User: The target is an alkylhydroperoxidase, a bacterial peroxide-reducing enzyme: MLPGNYWALFDSYLSLNGALNKGKLDAALRERIALTVAEFNGCSYCLSAHTYLGLNVVKMTEAEIAAARDHHSSDAKTAAALHFAFRVASERGRVSDADLATLRHAGFDEAEVVEIVVVVALNVLTNYINNVAQTDIDFPVVSAK
The starting binder has 63 residues: RRKRITREEAYEYAREKAKEIVEELLKEEDDLSEEEYEEEYEFLMAQLMIEFMMIMGILDLLD

The two are predicted to dock like this:
């Protein structure tokens, strides 16, 4: 990141992440999506960081963490969002009309659909950086399956 | 010419930026008690600082 644009990159990432706090998806759902995406992309660093955030800040249980890693939740609406996020990640955005219909029937409006896609993409960004960098894990370790 | 970013410098930068973001978010909330404000502030700061740690892998790619 030459001519000092490293600060611009960090600033842009934090700003986008912060803007999601103004959106409709709460932190708990965004954290669950992050766990789904990190597991799919095999990012043990991001899984470890998000597990720590989930347990200690969002106050998720270990069972809730495990379910989110499998793109599932005991709450049906949440499960629909995680399945959709998994489809977005695994199909590189090429989801079906049925995927969209299922998400809308679960009660997500158009703005929330957009926000889910943005959360997926934001996590792909950090998953790729940390996978390429092979970042040393400085959280309690959670290995991708 | 190029100033290398240390992890400590990046963390301090992130902390200052997170403070700005959190203060802006909370300015838009009415009716928070002092205790509610402090709890929300701490939650948002912890969230954003952990999120920022996940982008610091960029520093591991630098020579």
């Amino acid at each position: 990141m030459l001519p000092g644009n490293y600060w611009a990159l960090f600033d842009s990432y934090l700003s986008l992440n912060g803007a999601l706090n103004k959106g409709k998806l709460d932190a708990a759902l965004r954290e669950r999506i992050a766990l789904t995406v990190a597991e799919f992309n095999g990012c043990s660093y991001c899984l470890s960081a998000h597990t720590y955030l989930g347990l200690n800040v969002v106050k998720m249980t270990e069972a809730e963490i495990a379910a989110a890693r499998d793109h599932h939740s005991s709450d049906a609406k949440t499960a629909a969002a995680l399945h959709f996020a998994f489809r977005v990640a695994s199909e590189r955005g090429r989801v079906s009309d049925a995927d969209l219909a299922t998400l809308r029937h679960a009660g997500f409006d158009e703005a929330e659909v957009v926000e889910i896609v943005v959360v997926v993409a934001l996590n792909v960004l950090t998953n790729y950086i940390n996978n390429v960098a092979q970042t040393d894990i400085d959280f309690p370790v959670v290995s991708a399956k | 010419r190029r100033k290398r970013i240390t992890r400590e410098e990046a963390y301090e930068y992130a902390r200052e930026k997170a403070k700005e973001i959190v203060e802006e978010l909370l300015k838009e909330e009415d009716d928070l008690s002092e205790e509610e404000y402090e709890e929300e502030y701490e939650f948002l700061m912890a969230q954003l600082m952990i999120e920022f740690m996940m982008i610091m892998g960029i520093l591991d790619l630098l020579d």
What does the site look like?

Advisor: It is mostly helical. The target offers hydrophobic surface around Y6, F10, L14 and I129, a more polar patch at H50, T126 and N130, and a loop carrying D138 and F139. The binder meets it with two helices, chiefly the second. All structures and outcomes here are computed predictions, untested by experiment.

User: The first mutant has R1F, Y13M and I55E. Binder R1 has no steady partner, Y13 touches target W7 and D11, and I55 touches target F10 and Y13. True or false: this costs binding.

Advisor: True, predicted binding falls sharply, and no reliable complex emerges. Placing a charge against aromatic rings at 55 is a plausible cause, though the substitutions are not separated.

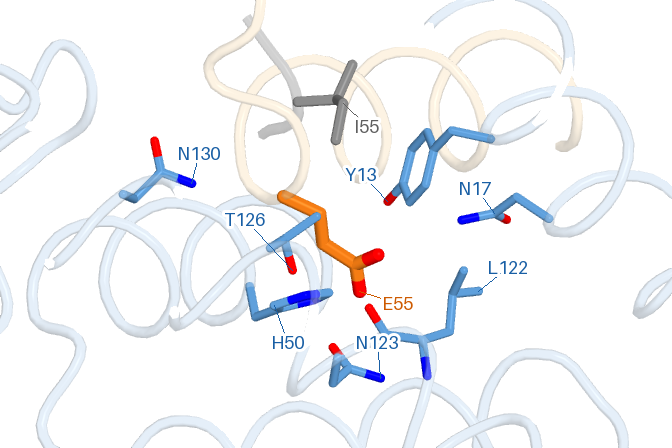
I55E, laid onto the earlier pose near target Y13, H50 and T126, with the old side chain gray, the new orange and target residues blue. Only one of the repeated predictions is pictured each time, with dashes for its possible hydrogen bonds; the description keeps to bonds found in a majority of the models.

User: Binder M54 lies against target Y45, A49, H50 and T126, with a backbone hydrogen bond to N130. Which direction does binding move with M54E?

Advisor: Upward, in the prediction. The glutamate keeps the backbone bond and adds hydrogen bonds to target H50 and T126, probably satisfying polar groups that methionine only covers. This mutant becomes the incumbent, the design to beat.

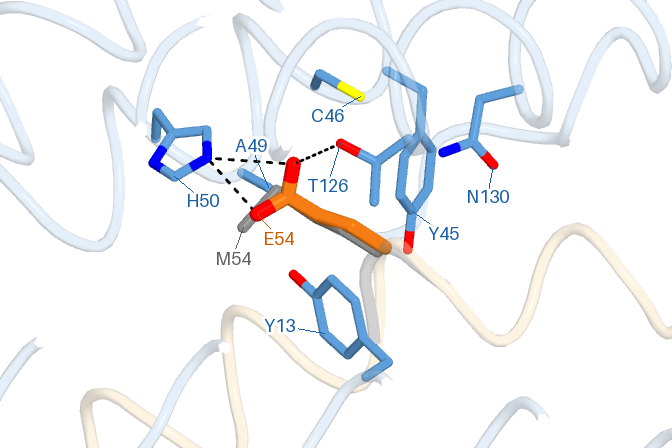
M54E among target H50, T126 and N130.

User: Binder A14 grazes target L14, E51 hydrogen-bonds to target N17 and Y13, and F52 touches F10 and L14. If the incumbent acquires A14P, E51Q and F52L, where would binding go?

Advisor: Steeply downward, most likely. Q51 keeps the hydrogen bonds, L52 loses target F10, and P14 meets W7 and F10. Proline may strain the first helix, but the blame cannot be assigned.

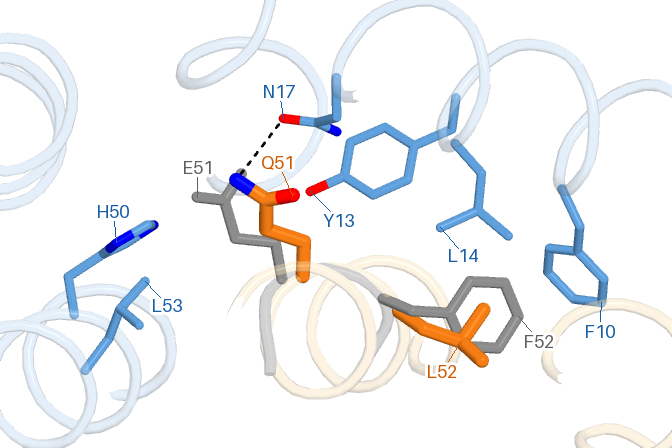
E51Q and F52L beside target F10, L14 and N17.

User: Binder Y13 touches target W7 and now hydrogen-bonds to D11. Rate Y13H as positive, negative or null for affinity.

Advisor: Null, most likely. Histidine keeps both partners, so a smaller polar ring seems to do the same job. The incumbent stays.

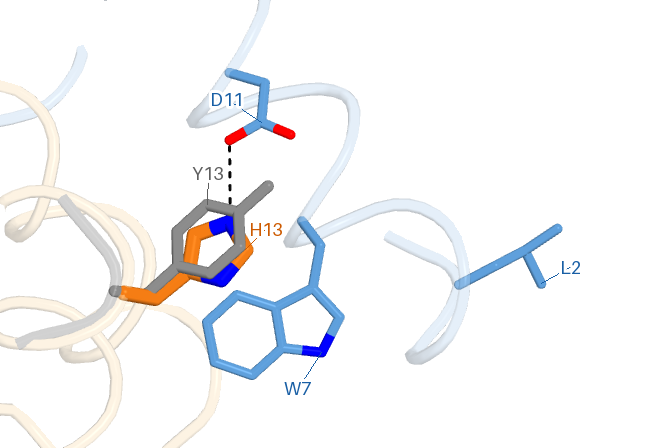
Y13H beside target W7 and D11.

User: Binder I5 touches target W7, L44 touches N21, Q47 hydrogen-bonds to R30, and E54 bonds to H50 and T126. What's the verdict on I5S, L44N, Q47M and E54R?

Advisor: Unfavorable, with much weaker predicted binding. S5 lets go of the target, N44 hardly reaches it, and M47 trades its hydrogen bond for hydrophobic contacts. R54 still bonds to target H50 and T126, but may suit that spot poorly in size or charge. Any of these could contribute.

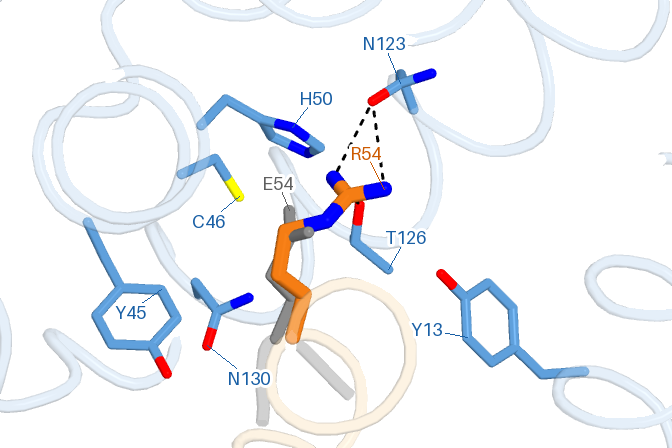
E54R among target H50, N123 and T126.

User: Binder Y13, A14 and Q47 sit at target W7, L14 and R30 respectively, and I50 rests against Y52, L53 and F139. How do Y13W, A14V, Q47N and I50E alter the interaction?

Advisor: It is predicted to be greatly diminished, with no dependable placement of the binder. A carboxylate in the hydrophobic surroundings of position 50 is one suspect.

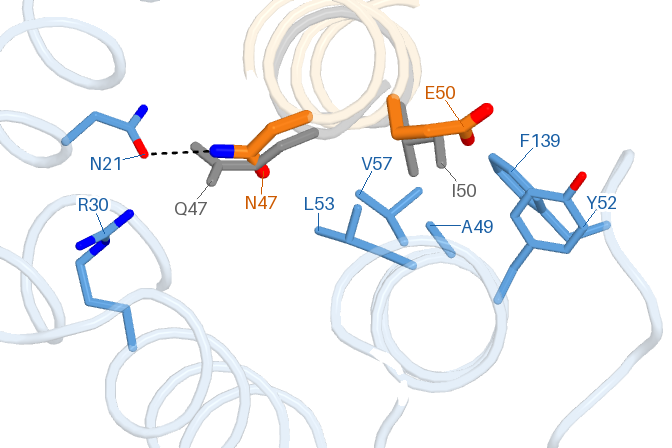
I50E and Q47N near target R30, Y52, L53 and F139.

User: Binder A46 touches target V57, Q47 bonds to R30, F52 touches F10 and L14, and M53 meets Y45 and F139. True or false: A46I, Q47N, F52V and M53W cost binding.

Advisor: True, the predicted loss is large, and again the complex is unsettled. Q47N is shared with the previous mutant and could shorten the reach to target R30, but it is never tested alone.

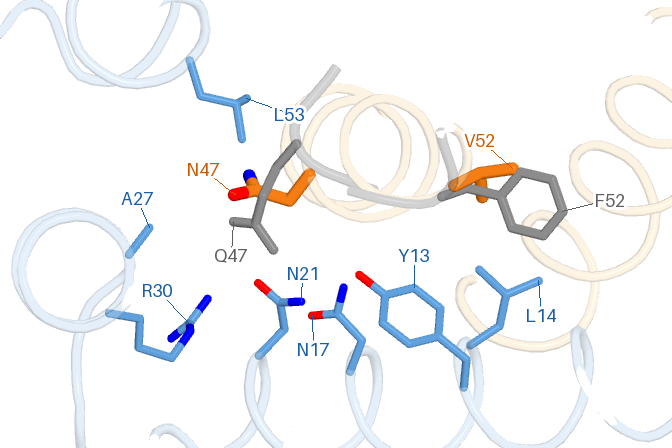
Q47N and F52V near target L14, N21 and R30.

User: Binder M53 contacts target Y45 and F139, I55 contacts target F10 and Y13, and L61 contacts V132 and A133. Which way does binding move with M53E, I55M and L61H?

Advisor: Downward, as modelled. M55 extends to target L125 and I129, but H61 loses V132, and E53 sits close to D138. Repulsion between those acids may outweigh the added contact.

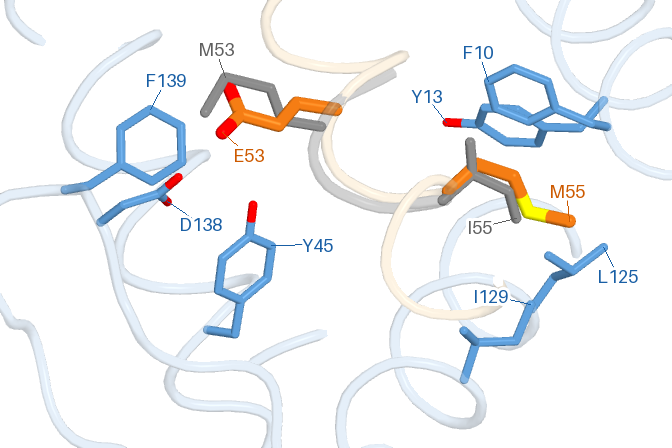
I55M and M53E near target L125, I129 and D138.

User: Binder E54 touches target C46 and A49 and bonds to H50 and T126. Suppose the incumbent acquires E54D. Where would binding go?

Advisor: Far downward, most likely. Aspartate keeps the charge and the hydrogen bonds but loses snug contact with target A49 and H50. Glutamate's extra carbon apparently matters for filling this spot.

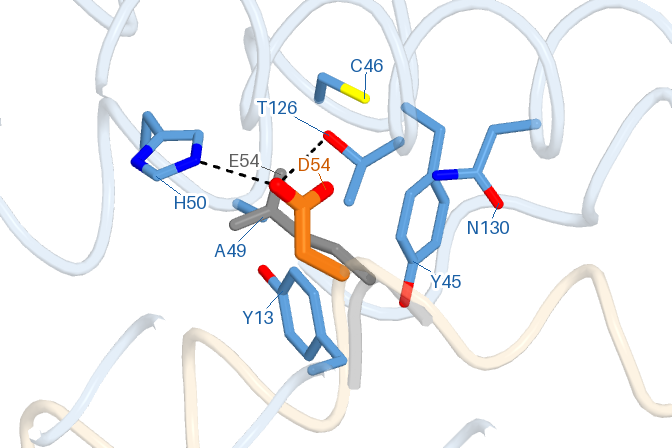
E54D among target A49, H50 and T126.

User: Binder E51 hydrogen-bonds to target N17, touches H50 and L53, and bonds through its backbone to target Y13. How does E51D rate for affinity?

Advisor: Negative, most likely. Only the backbone bond survives, and target H50 and L53 are out of reach. Perhaps the shorter acid holds a charge in the interface with too little compensation.

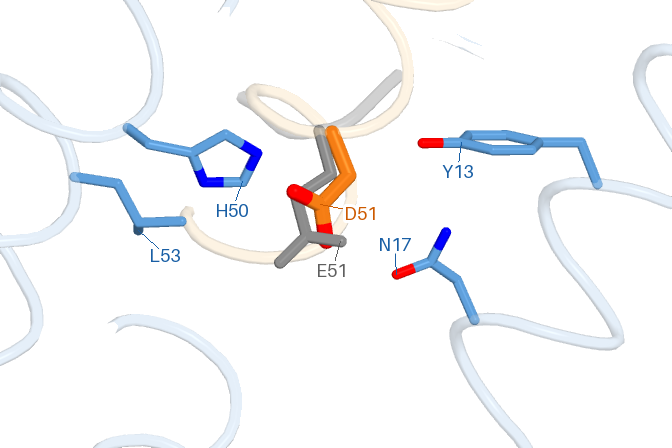
E51D near target Y13, N17 and H50.

User: Binder L25 touches target N21 and K22, F52 touches F10 and L14, and I55 touches target F10 and Y13. What's the verdict on L25I, F52A and I55F?

Advisor: Favorable, with stronger predicted binding. I25 keeps target K22 and A52 makes little contact, while F55 adds L9, L125 and I129. The ring plausibly fills that hydrophobic pocket better, perhaps helped by room freed at 52, though neither is isolated. All three pass into the new incumbent.

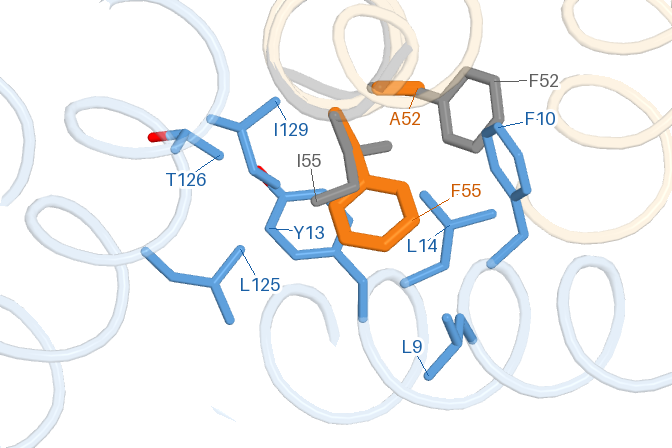
I55F and F52A near target L9, F10, L125 and I129.

User: Binder D60 only brushes target A133 and T135. How does D60K alter the interaction?

Advisor: It is predicted to be essentially unaltered, so the incumbent stands. Lysine forms a salt bridge with target D136 and bonds to the backbone of A133 and Q134. Such contacts may be too exposed to water to add much.

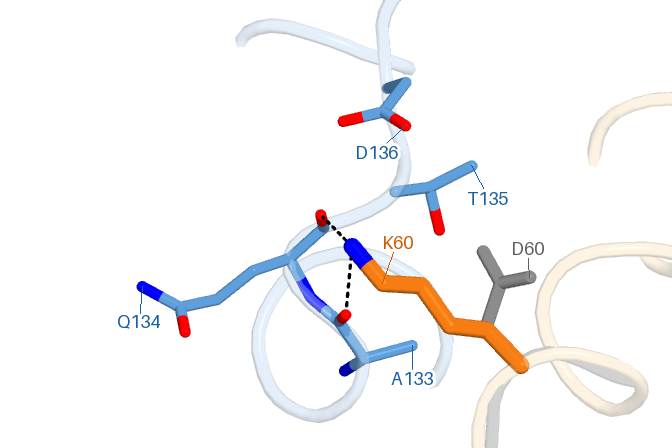
D60K beside target A133, Q134 and D136.

User: Binder A14 and A52 both skim target L14, and L61 touches V132 and A133. True or false: A14F, A52F and L61Y cost binding.

Advisor: True, predicted binding drops. F14 reaches target F10, F52 meets target Y13 and L14, and Y61 keeps the same partners. Binder Y13 and M56 lose target F10, so the added rings may simply displace useful contacts.

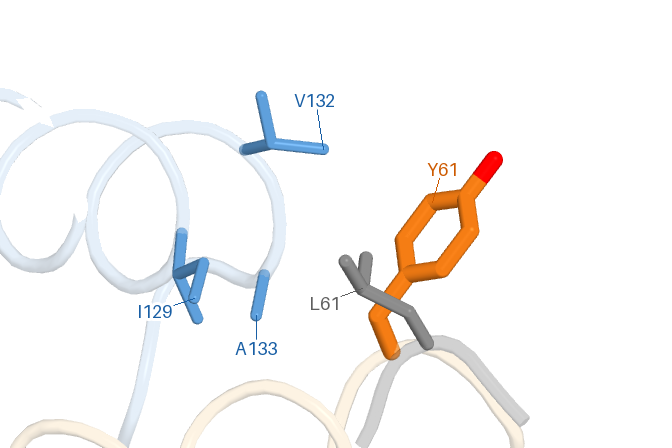
L61Y beside target V132 and A133.

User: Binder Y13 bonds to target D11, E51 bonds to N17 and lies near target E31, M53 touches F139, and D60 brushes A133. Which direction does binding move with Y13H, E51V, M53R and D60K?

Advisor: Upward, by prediction, and all four enter the incumbent. R53 makes a salt bridge to target D138 while keeping F139. V51 retains its backbone bond and removes a charge near target E31. H13 holds D11, and K60 bonds to the Q134 backbone. Since Y13H and D60K each look neutral alone, the gain probably comes from 51, 53 or both.

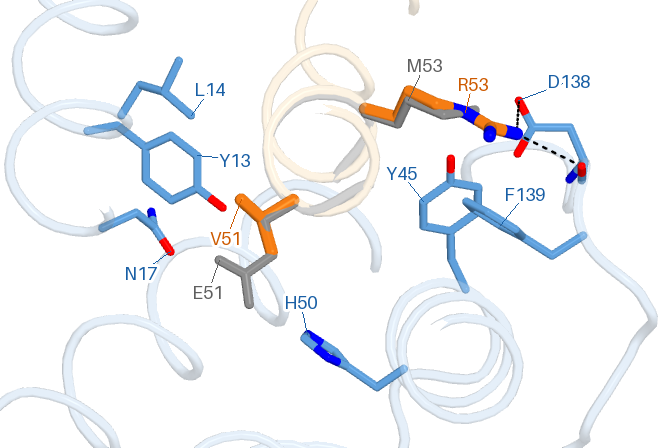
E51V and M53R near target N17, D138 and F139.

User: Binder A18 grazes target L14, V51 touches N17, R53 pairs with D138, and F55 fills the pocket by L9, L125 and I129. With A18S, V51F, R53H and F55L, where would binding go?

Advisor: Sharply downward, most likely. L55 retreats to target F10 and Y13, and H53 has a hydrogen bond to D138 in place of the salt bridge. F51 adds H50 and L53, while S18 changes little. The emptier pocket and lost charge pair are plausible causes.

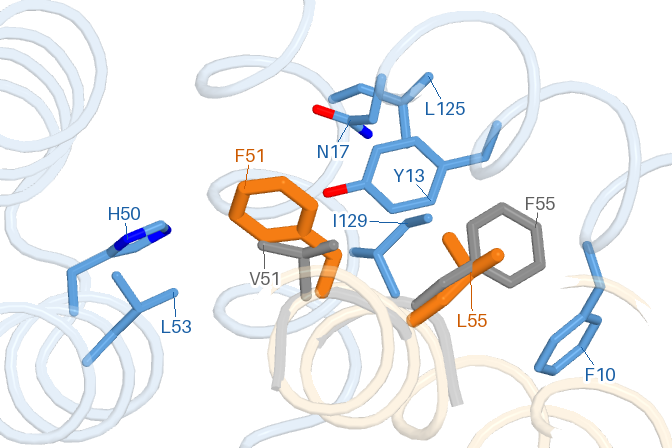
F55L and V51F near target F10, Y13, H50 and I129.

User: Binder I58 touches target M1, Y6 and I129. Is I58E positive, negative or null for affinity?

Advisor: Negative, most likely. Glutamate keeps only target Y6, suggesting that this patch prefers a hydrophobic partner.

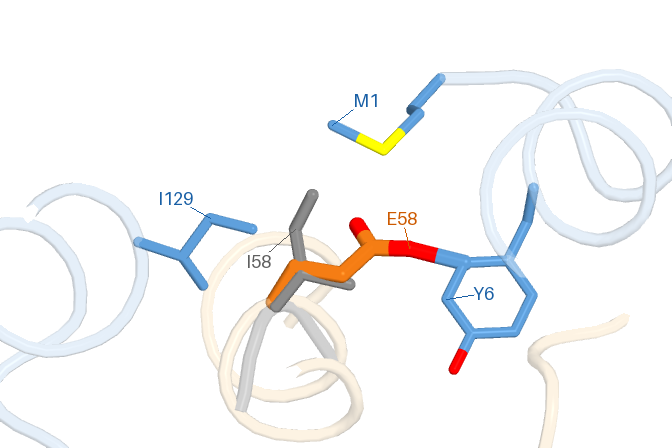
I58E near target M1, Y6 and I129.

User: Binder K60 touches target A133 and bonds to the Q134 backbone. What's the verdict on K60S?

Advisor: Indifferent, with no real predicted change. Serine loses the bond and hardly meets the target, which again suggests position 60 contributes little. The incumbent keeps lysine.

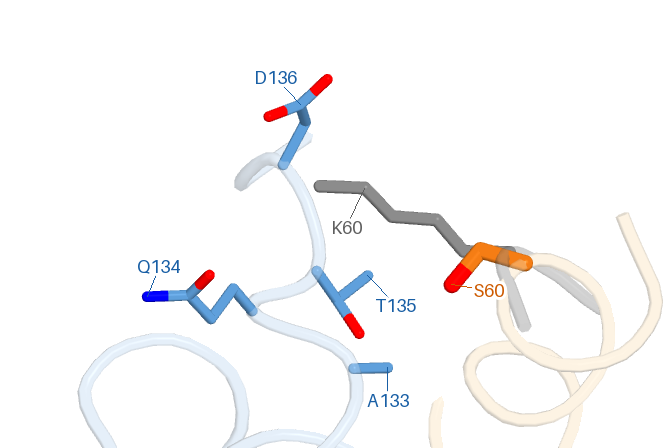
K60S beside target A133 and Q134.

User: Binder G57 lies in faint contact with target I129, N130, A133 and T135. How does G57Y alter the interaction?

Advisor: It is predicted to be greatly diminished. Tyrosine touches target Y45 and T135 and bonds to D138, so the new contacts don't explain the loss. Glycine may let the helix approach more closely than a ring allows.

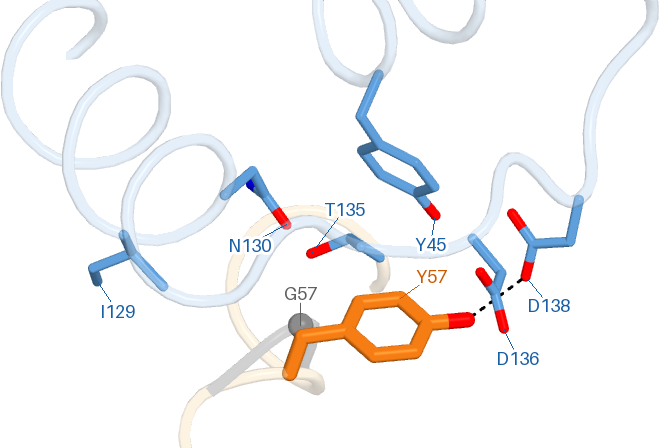
G57Y near target Y45, T135 and D138.

User: Which design is best overall?

Advisor: The incumbent carrying Y13H, L25I, E51V, F52A, M53R, M54E, I55F and D60K: RRKRITREEAYEHAREKAKEIVEEILKEEDDLSEEEYEEEYEFLMAQLMIVAREFMGILKLLD
Its predicted binding is far better than the starting design's, and its interface is modelled with confidence.

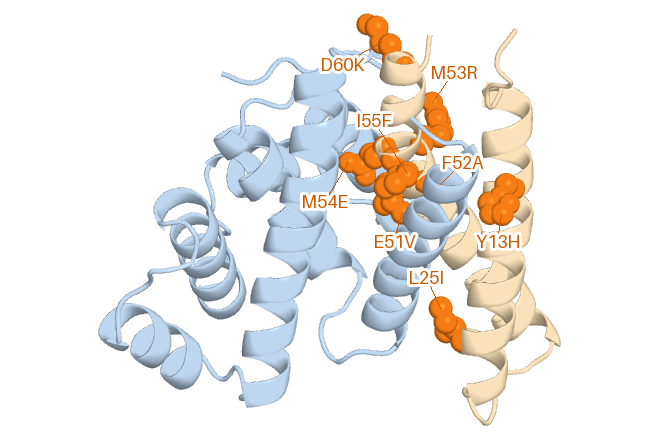
The final complex, with the target pale blue, the binder pale orange and side chains that differ from the start as orange spheres.

User: What does this target want from a binder?

Advisor: The predictions favor an interface carried by the second helix. Single substitutions support glutamate at binder 54, facing target H50 and T126, a hydrophobic residue at 58, and glycine over a bulky ring at 57.

Combined substitutions suggest, less firmly, phenylalanine at 55 for the pocket between target F10 and I129, alanine at 52, valine at 51 and arginine at 53 opposite target D138. They also argue for keeping glutamine at 47 and a hydrophobic side chain at 50. Binder 13 accepts tyrosine or histidine, and 60 is tolerant.

The predictions discourage aspartate at 51 or 54, acids against the hydrophobic patches or beside target D138, and bulk added merely to make more contacts.